Designing a minibinder for an Idiomarina HPt domain-containing protein

The target is an HPt domain-containing protein from Idiomarina.

Target sequence: MNDSNPALIDFEQGLRHCDQQMHTYHAVLQAFCEQYADSVLFDHSAPDQAIIHELHSLKGLSATIGAQPLSTAAATLFHNWTTLDKSKRTNHLVDLQVHINAVIKQVNHYLTQNC

Starting binder sequence: LRIRTEERRRGGREYERITLTGDADDPDDFDDTVLLAEMLAKQFGIDPEDPDSYKEEDAVDEDDPDRFLVELYRPVR

Predicted structure:
Amino acid sequence: MNDSNPALIDFEQGLRHCDQQMHTYHAVLQAFCEQYADSVLFDHSAPDQAIIHELHSLKGLSATIGAQPLSTAAATLFHNWTTLDKSKRTNHLVDLQVHINAVIKQVNHYLTQNC
Amino acid sequence: LRIRTEERRRGGREYERITLTGDADDPDDFDDTVLLAEMLAKQFGIDPEDPDSYKEEDAVDEDDPDRFLVELYRPVR
């Protein structure tokens, strides 16, 4: 139940990753949003390696911007992917997409406040 | 993974250098650095195959940097 969690992104941590440079962090945040803005991020019919690759990427990029809960969720699914049955895989990808969308909304709100 | 932007001058032109630094001994950090560099290159219209605008360096065998480095250059003007 993460749709009401205000601590989706630790912007202080993300800014530290960018050497405290707001301009640099904003560019990184914009790149994240551009990469993940498509609501059809995961092709559920794709080979396991493709989905695992996307999960690994999401884990790293989420951590970089300060979205540790999303990074942890991606890492957990990445680690457990091959042991999950199909219905659980589908449910977990849907939940992850909801989490991604919530993070993007908070990023856009942050960028609007700090433009 | 660390990202830093610096203003530079080359041949009388002003450029931004964006430096991404990761730990070369950590495969996850290496992958994250490459991916973010490619995403930023796409956002800035930088061709990763253009060696003047996109540079990768591997500083193995030095005390400080088992570090992987990607530098992106974009004109300010």

All the structures and binding effects here are computed predictions rather than measurements.

1. As for D28F/D31Y, the binder is predicted to end up binding worse than the parent, the best design so far and here the starting sequence. In the binder's first helix, Asp28 forms a salt bridge with the target's Lys59 and a hydrogen bond to His56, while Asp31 rests against His56. The new Phe28 lies among the target's Ile52, His53, His56 and Phe78, and Tyr31 meets His53. The rings may not make up for the lost polar bonds, though neither edit is tested alone. The parent stays.

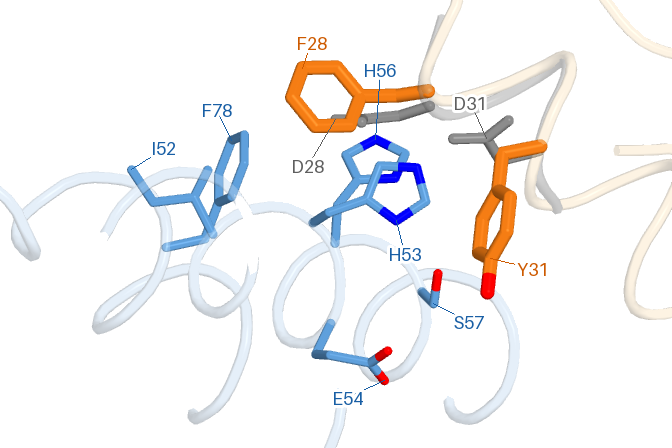
D28F/D31Y near the target's His53, His56 and Phe78, with the old binder laid onto the new pose, old side chains in gray, new ones in orange and target residues in blue. Each close-up shows one of several predicted models, with close polar atoms joined by dashes; the text goes by what most predictions agree on, which may be fewer bonds.

2. The D31A/L36I/L40I/F44L variant is predicted to bind far less tightly than the parent. Along the binder's helix, Ala31 gives up the contact with the target's His56, position 36 moves from the target's Val28 to Leu61, and position 40 moves from Ala27 to Val28. Leu44 sits against the target's Ala27, which Phe44 only grazes. The salt bridge to the target's Lys59 also disappears. The cost cannot be assigned to any one edit, and all four are dropped.

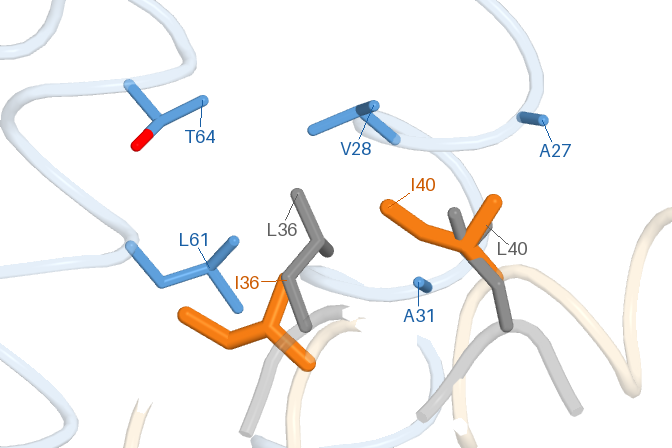
L36I/L40I with the target's Ala27, Val28 and Leu61.

3. With L40I alone, the binder appears in the prediction to bind far less tightly. Position 40 again trades the target's Ala27 for Val28, and Ile3, in the binder's first strand, loses the target's Thr24 and Val28. Isoleucine is the same size as leucine but branches next to the backbone, which suits a helix less well and may crowd this spot. This edit could be enough to explain the previous trial. Leu40 stays.

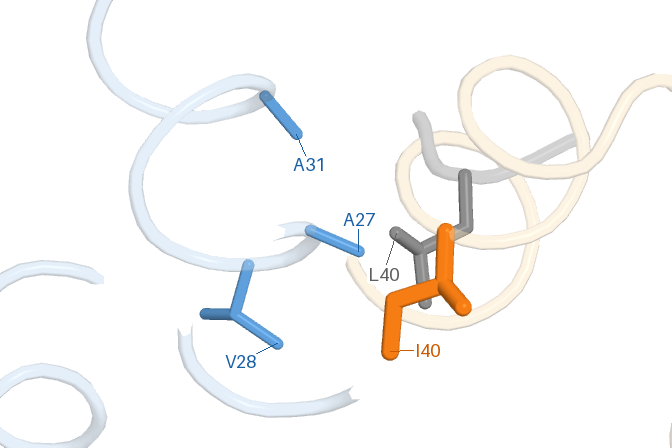
L40I beside the target's Ala27, Val28 and Ala31.

4. For the M39A variant, the predicted strength of binding shrinks sharply. The binder's Met39 reaches from the helix to the target's Ala31, Gln35 and Leu61, whereas alanine only just reaches Ala31. The binder's Gln43, one turn along, also loses its hydrogen bonds to the target. A long, nonpolar side chain probably fills a space here that a methyl group leaves empty, and Met39 is retained.

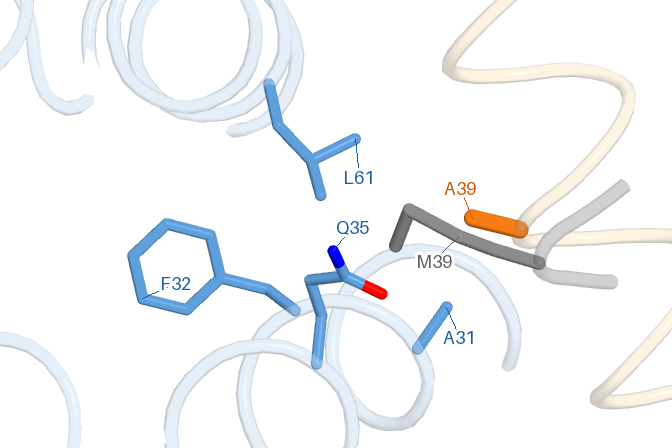
M39A among the target's Ala31, Phe32, Gln35 and Leu61.

5. As for T5S, the binder ends up with about the same predicted binding as before. This residue in the binder's first strand keeps its backbone hydrogen bond to the target's Gln21, while its other hydrogen bond switches from Thr24 to His23. Serine preserves the hydroxyl, and threonine's extra methyl seems to add little. The parent is unchanged.

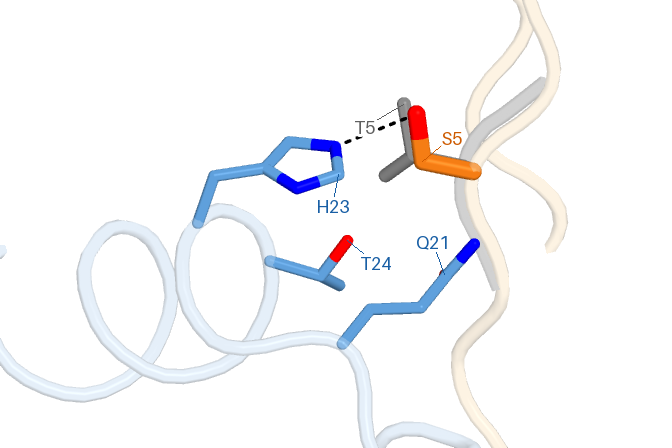
T5S with the target's Gln21, His23 and Thr24.

6. The L36R variant is expected to bind far less tightly than the parent. The binder's Leu36 lies against the target's Val28, but with arginine the complex cannot be modelled reliably, so there are no new contacts to read. A plausible cause is that a long, charged side chain is hard to bury against a nonpolar surface. The edit is discarded.

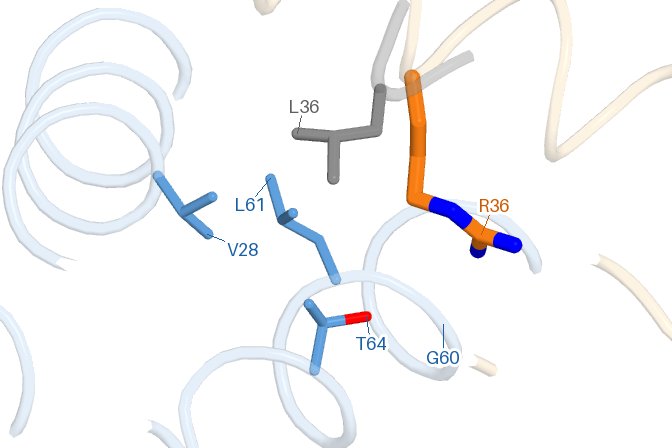
L36R and the target's Val28, Gly60, Leu61 and Thr64.

7. With L1F/R2K, the modelled binder appears to hold the target less tightly. At the binder's N-terminus, Phe1 touches the target's Thr64 as Leu1 does, but Lys2 fails to keep Arg2's contact with His17. Next door, the binder's Ile3 loses its backbone hydrogen bond to the target's His17 and its contacts with Thr24 and Val28. The pair seems to loosen the start of the strand, and neither edit is kept.

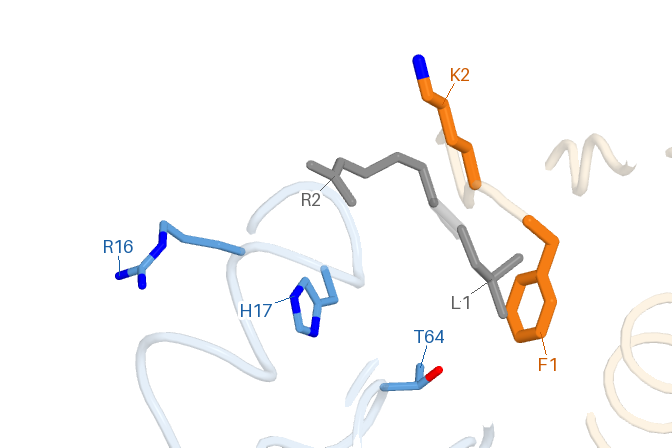
L1F/R2K near the target's Arg16, His17 and Thr64.

8. For the Q43H variant, the predicted strength of binding grows. Gln43, in the binder's helix, hydrogen-bonds to the target's Gln30 and the backbone of Ala31. Histidine stays against both residues but makes its hydrogen bond to Glu34, whose carboxylate is a good partner for a ring NH. Nearby, the binder's Met39 gains the target's Phe32, Leu36 gains Thr64 and Leu40 gains Val28, although a few other contacts lapse. The new bond and the resettled helix may both contribute. This variant becomes the parent.

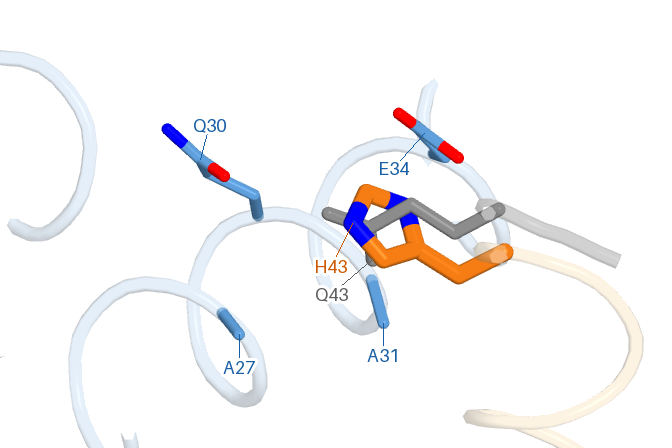
Q43H with the target's Gln30, Ala31 and Glu34.

9. As for T5S on this new parent, the binder is predicted to bind about as well as before. The backbone hydrogen bond to the target's Gln21 survives, and the other hydrogen bond again moves from Thr24 to His23. Either small hydroxyl side chain seems to serve, and the parent keeps Thr5.

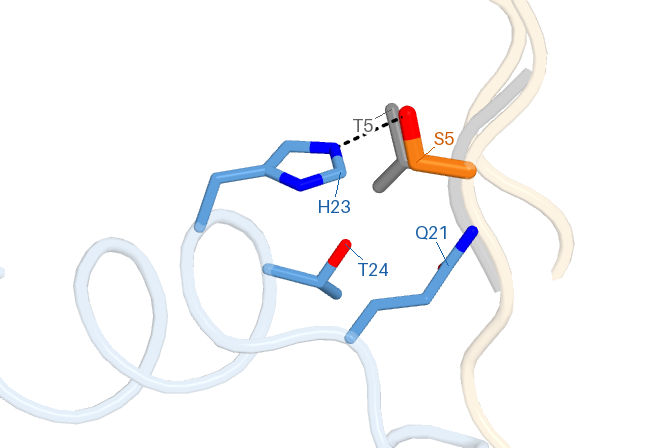
T5S in the His43 parent, beside the target's Gln21, His23 and Thr24.

10. The M39Y variant is predicted to bind about as tightly as the parent. Tyrosine keeps methionine's contacts with the target's Gln35 and Leu61, and exchanges Ala31 and Phe32 for the target's Tyr36. Set beside the alanine result, this suggests that position 39 needs bulk but allows some freedom of shape. With no clear gain, Met39 stays.

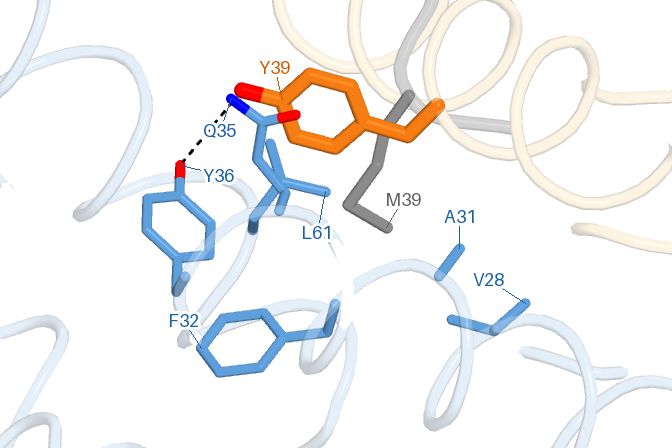
M39Y among the target's Phe32, Gln35, Tyr36 and Leu61.

11. With L36Y/M39F, the binder appears to bind less tightly in the model. The binder's new Tyr36 keeps leucine's contacts with the target's Leu61 and Thr64, and adds a hydrogen bond to the backbone of Val28. Phe39 holds the target's Gln35 and Leu61 but loses Ala31 and Phe32. Since a ring at 39 is tolerated in the previous trial, the trouble may be the ring at 36, or two rings crowded a turn apart. Both edits are dropped.

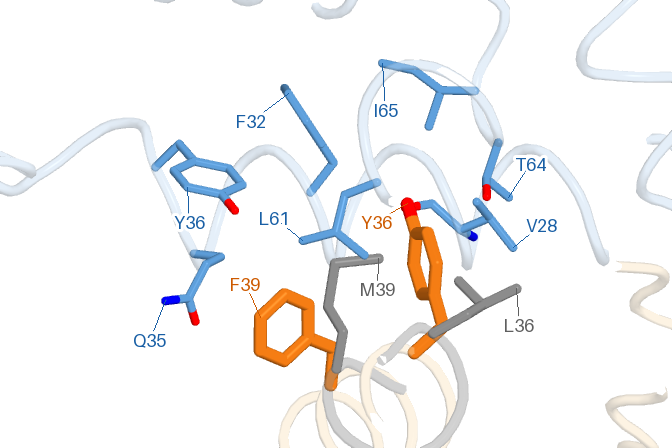
L36Y/M39F with the target's Val28, Gln35, Leu61 and Thr64.

12. For the K42H/H43R variant, the predicted strength of binding persists. The binder's position 42 has no lasting contact with the target as either residue. Arg43 covers the same target residues as histidine, forming a salt bridge with Glu34 and a hydrogen bond to Gln30. Both side chains can donate a hydrogen bond to Glu34, which may be why the full positive charge brings no evident gain. The parent stands.

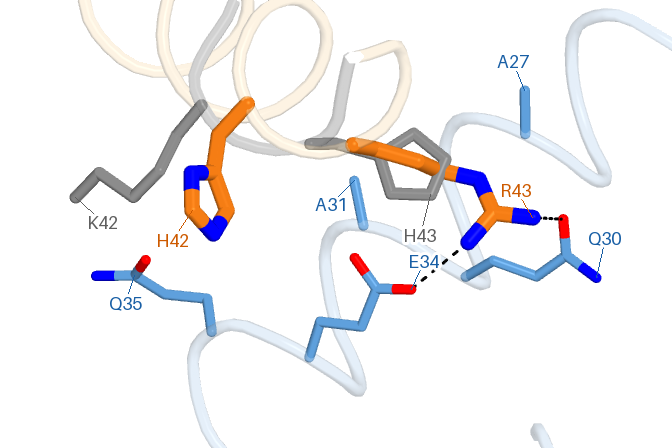
K42H/H43R near the target's Gln30, Ala31 and Glu34.

13. As for R2Q/L20V/D32N/E49D, the binder ends up with predicted binding close to the parent's. Gln2 meets the target's Asp19, where Arg2 only brushes His17, and Asn32 lies over the target's Gly60 just as aspartate does. The binder's positions 20, in the second strand, and 49, in a loop, stay out of the interface. These mild changes leave the main contacts intact, and none is carried forward.

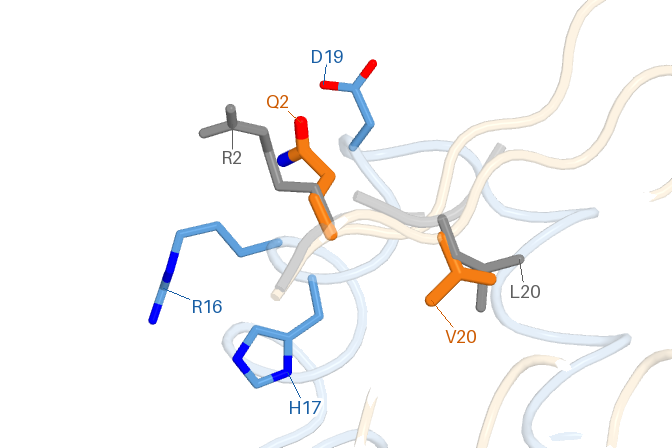
R2Q/L20V, with the target's Arg16, His17 and Asp19.

14. The L1A/S53L variant is predicted to bind more tightly than the parent. Shortening the binder's first residue removes its contact with the target's Thr64 and leaves only a glancing touch on His17. Position 53, in a binder loop, does not engage the target as serine or leucine. The contacts do not explain the gain, and the two edits are carried together into the new parent.

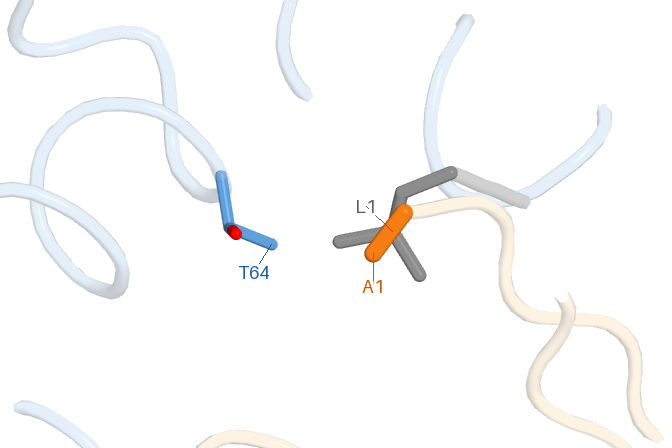
L1A beside the target's Thr64.

15. With T5V/L35I/L36G/F44L, the binder is computed to bind far less tightly. No trustworthy model of the complex emerges, so only the old contacts offer clues. Valine removes the hydroxyl from the binder's Thr5, which bonds to the target's Thr24, and glycine removes the side chain that meets the target's Leu61 and Thr64. Glycine also tends to destabilize a helix. The changes at 35, by the target's Ser57, and 44, by Ala27, could contribute too. The set is discarded.

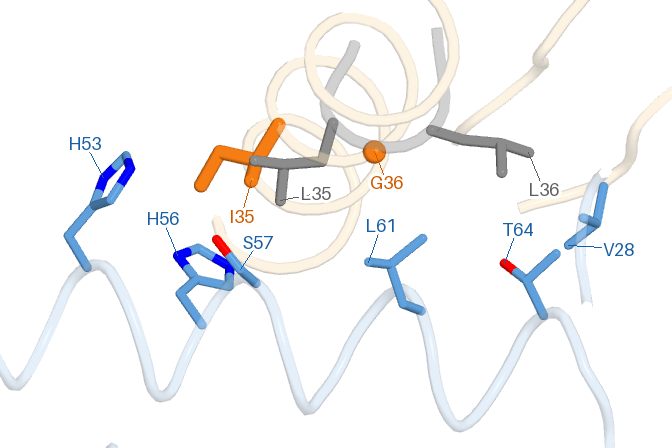
L35I/L36G and the target's Val28, Ser57, Leu61 and Thr64.

16. For the L36V/R74K variant, the expected strength of binding holds steady. Valine still reaches the target's Leu61 and Thr64, and position 74, in the binder's fourth strand, stays clear of the target. A smaller aliphatic side chain therefore seems sufficient at 36, even with the branching near the backbone that fares poorly at 40. The parent is unchanged.

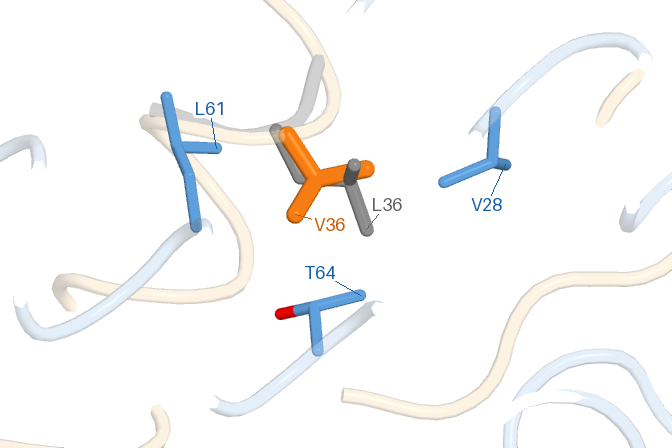
L36V with the target's Val28, Leu61 and Thr64.

17. As for I3V/T5I/L40N/F44Q, the binder is predicted to end up binding far worse, and its placement on the target is too uncertain to interpret. In the parent, Ile3 rests on the target's Cys18 and Thr24, Thr5 bonds to Thr24, Leu40 covers Val28 and Phe44 skims Ala27. The edits trim the first, strip the hydroxyl from the second and make the last two polar. Lost nonpolar contact is a likely factor, but no single edit can be blamed. None is kept.

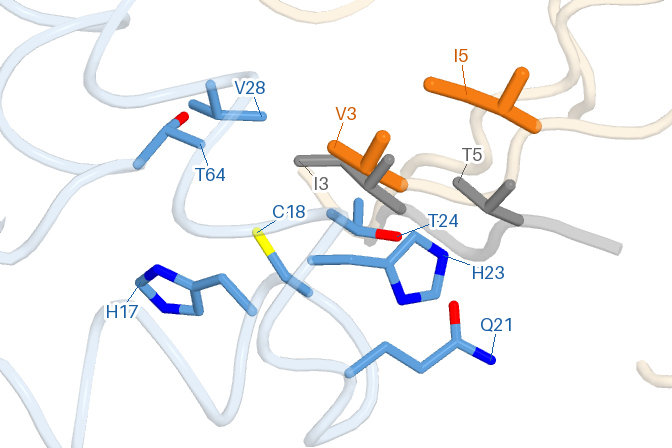
I3V/T5I and the target's His17, Cys18, Gln21 and Thr24.

18. The T5S/D32Q/L35D/D64G variant is predicted to bind more tightly than the parent. Gln32, longer than aspartate, stays over the target's Gly60 and adds hydrogen bonds to its backbone and to Thr64. Asp35 turns leucine's simple contact with the target's Ser57 into a hydrogen bond and also touches Leu61. Ser5 keeps only the backbone bond to the target's Gln21, and the binder's loop position 64 makes no lasting contact. Since T5S alone changes little in earlier parents, the new helix hydrogen bonds are the likeliest explanation, though neither edit is isolated. All four are kept.

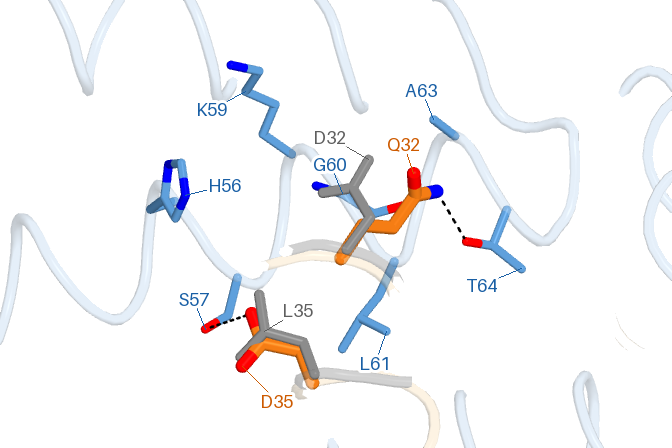
D32Q/L35D with the target's Ser57, Gly60, Leu61 and Thr64.

The best design overall is the one from trial 18, which carries L1A/T5S/D32Q/L35D/Q43H/S53L/D64G. It is predicted to bind far better than the starting design, and its interface is modelled with confidence.

Final binder sequence: ARIRSEERRRGGREYERITLTGDADDPDDFDQTVDLAEMLAKHFGIDPEDPDLYKEEDAVDEDGPDRFLVELYRPVR

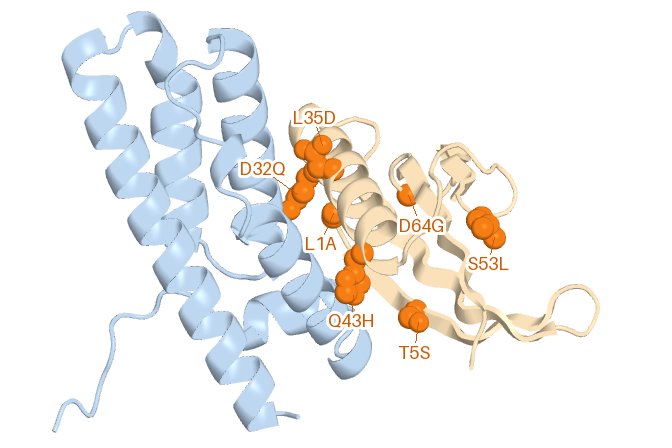
The whole final complex, with the target in pale blue, the binder in pale orange and the side chains that differ from the start as orange spheres.

For this target, the predictions favor a helix with a nonpolar middle and polar groups on either side. The middle wants a compact aliphatic residue such as leucine or valine at binder position 36, against the target's Leu61 and Thr64. It also wants a bulky one such as methionine or tyrosine at 39, and leucine at 40, over the target's Val28.

On one side, the predictions favor histidine or arginine at 43, facing the target's Glu34. On the other, the best design uses Gln32 and Asp35 to hydrogen-bond with the target's Gly60, Thr64 and Ser57, while Asp28 pairs with Lys59. The binder's first strand supplies a second foothold, with backbone bonds from positions 3 and 5 to the target's His17 and Gln21. There Ile3 rests against the target's Cys18 and Thr24, and serine or threonine suits position 5.

The clearest things to avoid, by these predictions, are arginine at 36, alanine at 39 and isoleucine at 40, each costly on its own. Paired aromatic rings at 28 and 31, or at 36 and 39, are also disfavored, even though they make new contacts.